# Substitutions in a nanobody designed against an HxlR-family regulator

The target was an HxlR-family DNA-binding transcriptional regulator from Bacteroidota, possibly a single domain of it.

Target sequence: MHLIHSEKCGVRRAMMLIGSKWKMVLIGCLKDGMQRYGELKRSIPDISEKMLIQELKDLVEAGLVEKTSYPEVPPRVEYRLTEKGQKAIPVWEMVERFGCDYL

Starting nanobody, numbered sequentially like the target: EVQLVESGGGLVQTGGSLRLSCTASGSLSDVDVMGWYRQVPGTQYELVAGIYDGGRTKYEDSVKGRFTISRDNAKNTLYLQMNSLKPEDTGMYYCAGLFEGEDETSWGQGTQVTVSS

Modelled complex:
Amino acid sequence: MHLIHSEKCGVRRAMMLIGSKWKMVLIGCLKDGMQRYGELKRSIPDISEKMLIQELKDLVEAGLVEKTSYPEVPPRVEYRLTEKGQKAIPVWEMVERFGCDYL
Amino acid sequence: EVQLVESGGGLVQTGGSLRLSCTASGSLSDVDVMGWYRQVPGTQYELVAGIYDGGRTKYEDSVKGRFTISRDNAKNTLYLQMNSLKPEDTGMYYCAGLFEGEDETSWGQGTQVTVSS
């Protein structure tokens, strides 16, 4: 029982979390394992740095991406999908197929 | 680009204390991981003390209990309080950090710490 016209609608709830131009693209970049900031930037050359920073912050805040800092030599930061974020991979696959097959 | 400037190094006798300061041109609230590193000539850099993940700290075993890392976000300054100094602590000390939106670590120029017998 899904109420399309209410804020409890599953589609509306999902789109509030992942309904930006770049969030599903970033989920795709992270689906096969962790990435560093520079790797993400190189994977999406047309995203602005300001937008990449904000999109990653939003995904971390939503609990879909985990950011881990390592005080090593040199220091590094890694991004990866959380367990919750991994549940978005099938959604990413369907979005990609739709884009590739019909658009 | 973030610039880091260290100060507070110098010559001190065994058992003495020094406080290192590292002032950043950018906000420390935008740093993901930051710390103090040292190099004895002819060796690799080693982590002395780091701050990461919103305030968690990590120390090299040989300095644990003697050194304390801290920061003052209002002054954009990272500190290293070094107590009970030993000749083995002699080296060039660098402040380094990975700031939000940077691919590469920002490093300071270094400050020399020399502990005499």
């Amino acid at each position: 029982m899904h109420l399309i016209h209410s804020e409890k609608c599953g589609v509306r709830r999902a789109m509030m979390l992942i309904g930006s131009k770049w969030k599903m693209v970033l989920i795709g970049c992270l689906k096969d394992g962790m990435q560093r900031y520079g790797e993400l930037k190189r994977s999406i050359p047309d995203i602005s740095e300001k937008m990449l920073i904000q999109e990653l912050k939003d995904l971390v805040e939503a609990g879909l991406v985990e950011k881990t800092s390592y005080p090593e030599v040199p220091p590094r930061v890694e991004y990866r999908l959380t367990e919750k974020g991994q549940k978005a991979i099938p959604v990413w696959e369907m979005v990609e197929r739709f884009g590739c097959d019909y658009l | 680009e973030v610039q880091l400037v260290e100060s507070g190094g110098g010559l001190v006798q065994t058992g003495g204390s020094l406080r290192l300061s590292c002032t950043a041109s950018g906000s420390l609230s935008d740093v993901d991981v930051m710390g103090w590193y040292r190099q004895v000539p002819g060796t690799q850099y080693e982590l002395v003390a780091g701050i990461y993940d919103g305030g968690r700290t990590k120390y090299e075993d040989s300095v644990k209990g003697r050194f304390t890392i801290s920061r003052d976000n209002a002054k954009n300054t990272l500190y290293l309080q070094m107590n009970s100094l030993k000749p083995e602590d002699t080296g060039m000390y660098y402040c380094a950090g990975l700031f939000e939106g940077e691919d590469e670590t920002s490093w300071g120029q270094g400050t020399q710490v020399t502990v005499s017998s």

All structures and binding outcomes were computational predictions, and none was checked by experiment.

## The CDR2 and CDR3 margins

The first variant was Y52T/D103E. Binder Y52, in CDR2, had rested on target S69 and P71, while D103, in CDR3, had only grazed target Y37, G38, K41 and R42. The variant was predicted to outperform the starting design and became the running best. T52 kept the S69 contact, and E103 packed on G38 and formed salt bridges with K41 and R42. Glutamate's extra methylene probably brought the charge within reach of this basic helix, although neither substitution was tested alone. Binder D53 also traded its hydrogen bonds to target S69 for a salt bridge with K67.

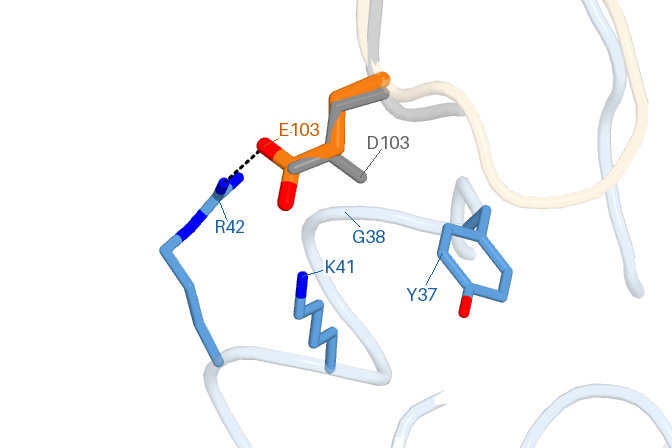
D103E beside target Y37, G38, K41 and R42, with the old side chain gray, the new one orange and target residues blue. These views use one predicted model apiece and draw its polar contacts as dashes; a bond that most other predictions lack is treated as absent in the text.

R56A/E100W replaced a CDR2 arginine that brushed target S69 and a CDR3 glutamate that lay against I53 and paired with K57. Predicted binding worsened. The variant could not be placed reliably on the target, possibly because a bulky indole had replaced an acid beside a lysine.

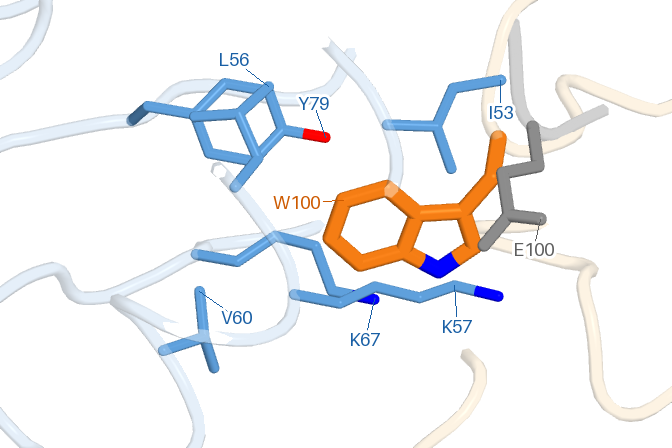
E100W among target I53, K57, K67 and Y79.

In K58E/E102I, the CDR2 lysine had packed on target P71 and the CDR3 glutamate had skimmed target Y37. Versus the running best, the variant was predicted to bind about equally well, and it was not retained. E58 still met P71, suggesting that this contact did not depend on charge, while I102 found no lasting partner. Binder L98 gained target P75, and E103 lost its bridge to K41.

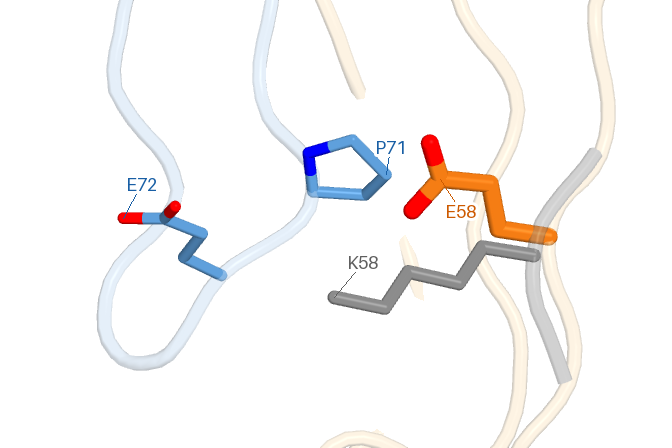
K58E next to target P71 and E72.

## Residues facing P71 and its neighbors

G50N/G101A added side chains to two binder glycines, G50 in CDR2 at the edge of target P71 and G101 in CDR3 close to target Y37, E49 and I53. The running best remained by far the better predicted binder. No dependable complex emerged, and crowding or backbone strain at either site might have been responsible.

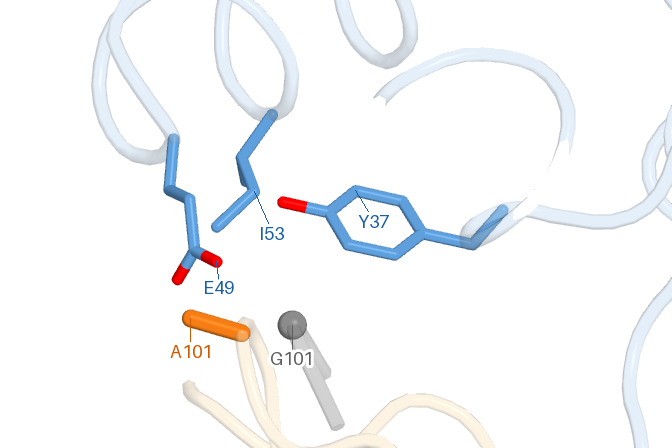
G101A near target Y37, E49 and I53.

I51G/E102D altered binder residues with only glancing contacts, to target P71 and Y37 respectively. Modelled binding held roughly steady, and the running best was kept. G51 stayed marginal, D102 made no persistent contact, and binder D53 regained a hydrogen bond to target S69. Neither original side chain appeared to contribute much.

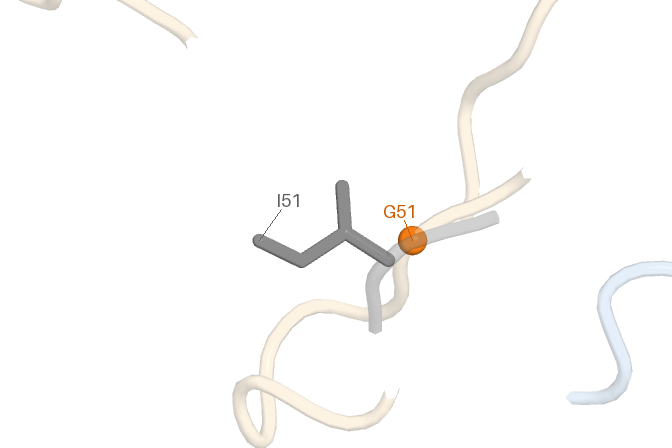
I51G, with no target residue close enough to be drawn.

V33Y/D53T changed the CDR1 valine lying on target P71 and P75 and the CDR2 aspartate paired with K67. Against the running best, it was expected to bind far worse. Its position on the target was uncertain. Tyrosine may have fitted poorly against the prolines, and threonine could not preserve the salt bridge.

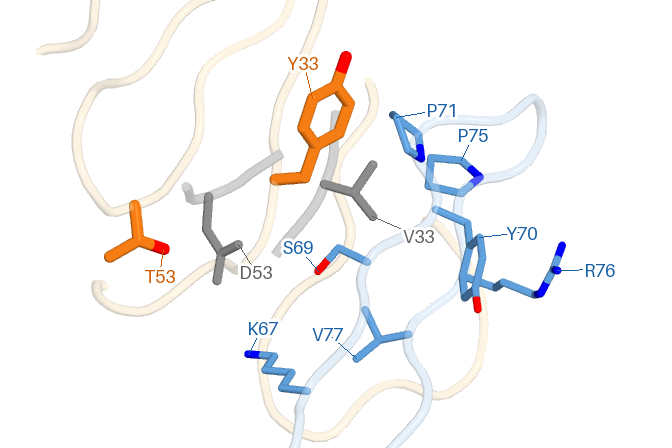
V33Y and D53T with target K67, S69, P71 and P75.

G50N/G97S combined the asparagine at binder position 50, beside target P71, with replacement of a CDR3 glycine that lightly touched P75. The running best kept the advantage in predicted binding. The variant had no convincing binding mode. Both variants containing G50N had fallen behind, suggesting little room for asparagine there, though each carried another change.

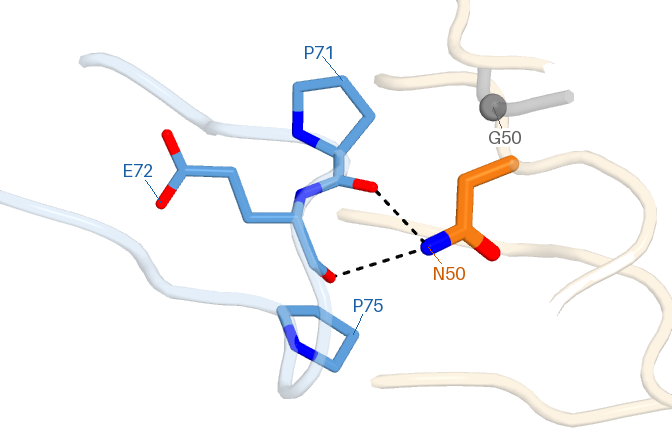
G50N near target P71, E72 and P75.

## CDR1 and the CDR3 loop

V33Q/G101I/E103D altered the binder's valine on target P71 and P75, its glycine near target Y37 and I53, and its glutamate bridging K41 and R42. Computed binding worsened sharply. No trustworthy arrangement was found. A polar amide against the prolines and a shortened acid were both plausible liabilities, and the isoleucine's effect could not be separated from theirs.

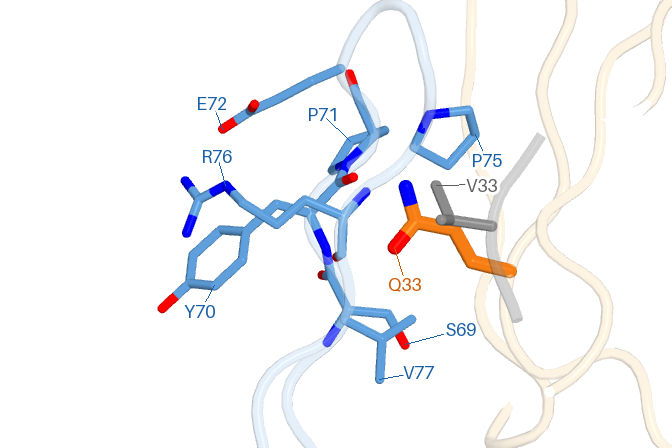
V33Q facing target S69, P71, P75 and V77.

K58N/G101E/E103D made the same changes of site in CDR3, at the glycine near target E49 and the acid on K41 and R42, and replaced the CDR2 lysine on P71. Compared with the running best, it was predicted to bind much worse. The complex was poorly defined. E101 may have been repelled by target E49, while aspartate at 103 had barely reached the target in the starting design.

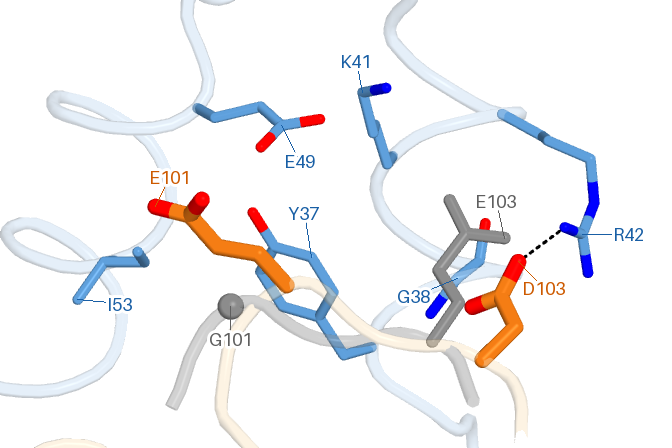
E103D and G101E beside target Y37, K41, R42, E49 and I53.

G97N/E100G changed the CDR3 glycine bordering target P75 and the glutamate that met I53 and K57. The running best was the stronger predicted binder by a wide margin. The variant did not settle into a credible pose. Glycine at 100 removed both charge and packing surface and may have loosened the loop.

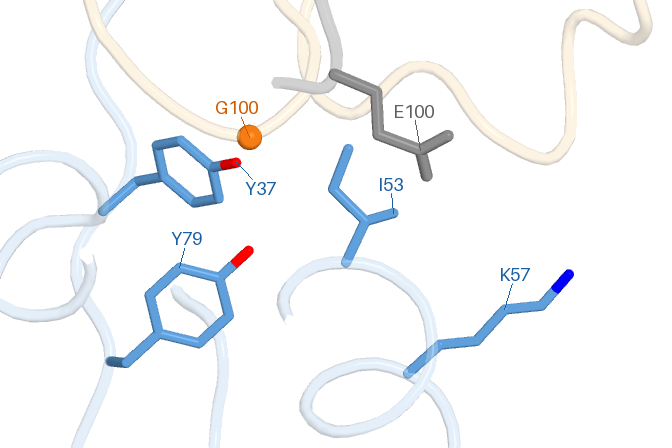
E100G near target Y37, I53, K57 and Y79.

I51V/G97F involved binder residues on the fringes of target P71 and P75 respectively. Predicted binding was essentially unchanged, and the variant was set aside. V51 remained peripheral and F97 made no stable contact. Binder V33 gained target Y70, L98 exchanged V77 for P75, and D53 lost K67. Since phenylalanine was tolerated, size alone could not explain the earlier results with serine and asparagine at 97.

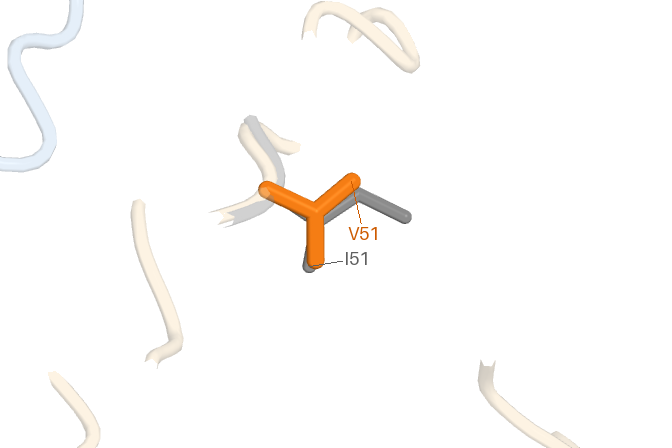
I51V, shown without target residues because none lies close enough.

V33R/T52V replaced the binder valine on target P71 and P75 and the threonine on S69. Versus the running best, it was modelled to bind far worse. No reliable pose was obtained. A long, charged arginine probably suited the proline surface poorly, although the lost hydroxyl at 52 may also have mattered.

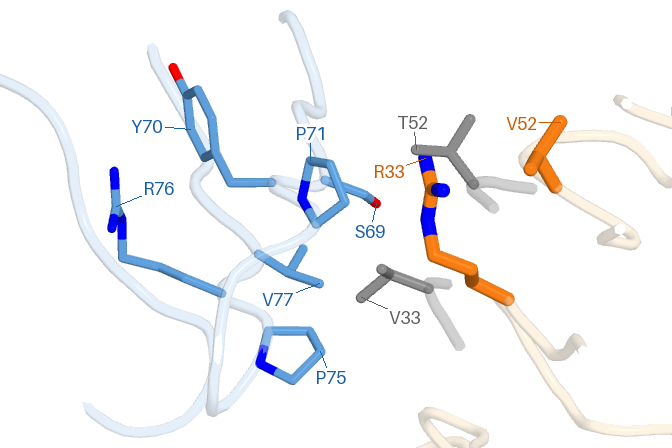
V33R and T52V opposite target S69, Y70, P71 and P75.

V33I/F99W/G101F changed the same CDR1 valine on the target prolines, a CDR3 phenylalanine without a consistent contact, and the glycine grazing target Y37, E49 and I53. The variant was predicted to outperform the running best by a large margin and replaced it. I33 covered target S69 and Y70 as well as both prolines, and F101 packed on target Y37, I53, L56 and K57. W99 still had no regular partner. Binder E100 switched its salt bridge from target K57 to K67, which D53 released.

The added nonpolar packing at 33 and 101 was the likeliest explanation, though no substitution was isolated. Isoleucine extended valine while keeping its branched, greasy character, unlike tyrosine, glutamine or arginine. At 101, a flat ring may have fitted the helical surface in a way that alanine, isoleucine and glutamate could not.

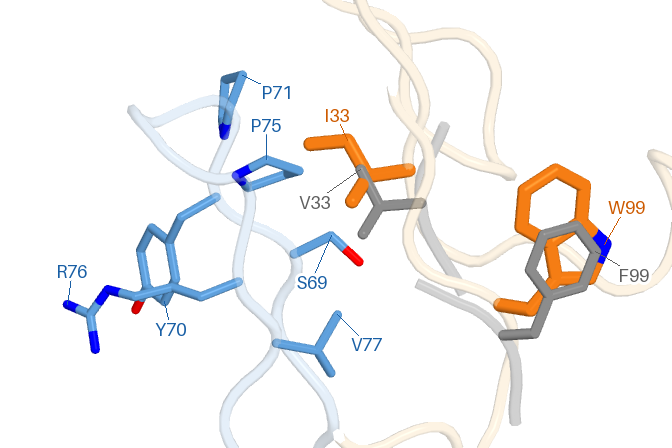
V33I and F99W, with target S69, Y70, P71, P75, R76 and V77.

## The strand surface around V77

In D32S/L98F, the CDR1 aspartate had packed on target K67 and V77, formed a salt bridge with K67 and made a backbone hydrogen bond to S69. The CDR3 leucine had covered P75, R76 and V77. Predicted binding improved, and the variant became the running best.

F98 kept the leucine's partners, whereas S32 only brushed V77. Binder I33 extended onto target R76 and V77, and F101 lost L56. The binder's framework Y37 moved its hydrogen bond from the backbone of target E72 to that of P71 and left P75. The aromatic ring may have covered the strand more fully, and with E100 already paired to K67, D32 may have been dispensable.

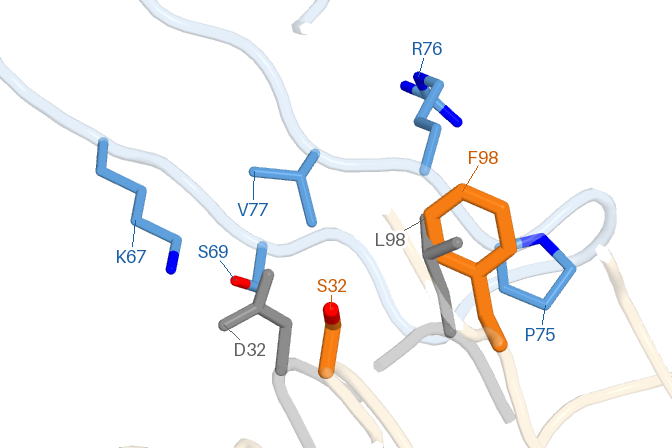
L98F and D32S against target K67, S69, P75, R76 and V77.

K58P/F98W replaced the CDR2 lysine, which by then packed on target P71 and E72 and paired with E72, and the phenylalanine on P75, R76 and V77. Relative to the running best, it was expected to bind far worse. Its placement was unresolved. Proline removed the charge and could have distorted the backbone, while tryptophan may have been too large.

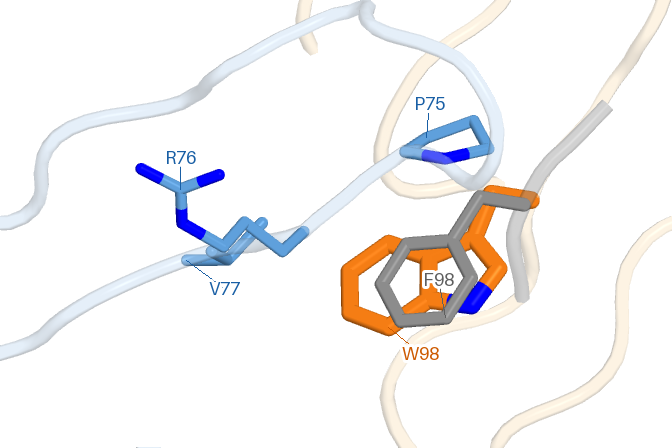
F98W over target P75, R76 and V77.

F98V/E100A shortened that phenylalanine and the CDR3 glutamate, which packed on target Y37, V77 and Y79, paired with K67 and hydrogen-bonded to Y79. The running best remained far superior in predicted binding. The variant yielded no well-supported complex, plausibly because it gave up both strand coverage and a polar anchor.

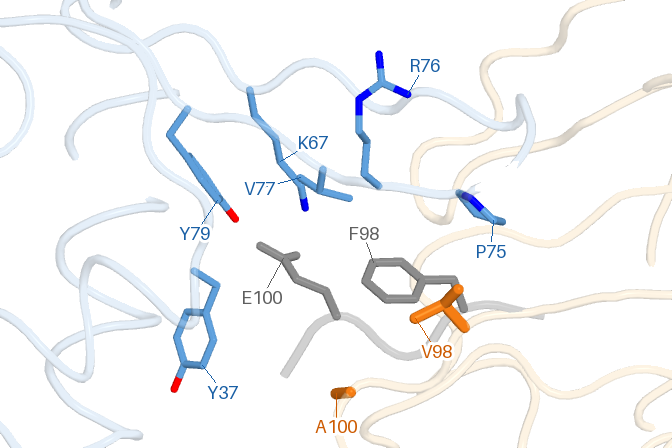
E100A and F98V laid onto the earlier design's pose, with target Y37, K67, P75, R76, V77 and Y79.

## The interface as a whole

The best design carried D32S/V33I/Y52T/L98F/F99W/G101F/D103E. It was predicted to bind far better than the starting nanobody, with moderate confidence in its modelled interface.

Best design: EVQLVESGGGLVQTGGSLRLSCTASGSLSDVSIMGWYRQVPGTQYELVAGITDGGRTKYEDSVKGRFTISRDNAKNTLYLQMNSLKPEDTGMYYCAGFWEFEEETSWGQGTQVTVSS

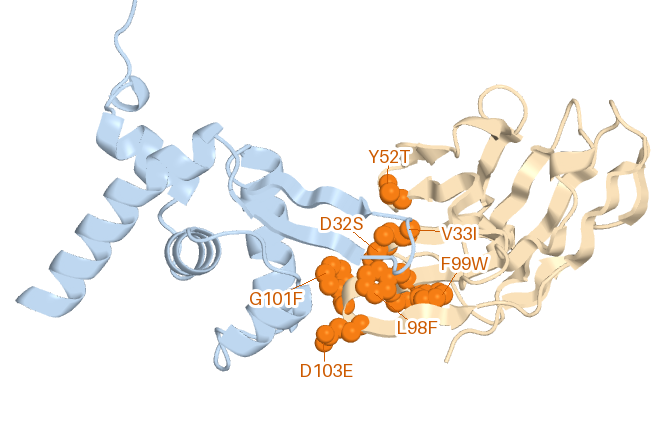
The whole final complex, with the target pale blue, the binder pale orange and side chains differing from the start as orange spheres.

The predictions favored well-sized nonpolar side chains at the center: binder I33 and F98 over the target surface formed by P71, P75, R76 and V77, and F101 against target Y37 and I53. Binder Y37, L47 and K58 surrounded the target's P71 loop, with K58 also pairing with E72, and T52 met S69. Acids suited the basic edges, with binder E100 and D53 on target K67 in the final model and E103 reaching K41 and R42.

The predictions disfavored variants with tyrosine, glutamine or arginine at binder position 33, valine or tryptophan at 98, asparagine at 50, loss of the glutamate at 100, or a return to aspartate at 103, whereas positions 51 and 102 tolerated change. Because substitutions were always combined, these preferences remained inferences about individual residues.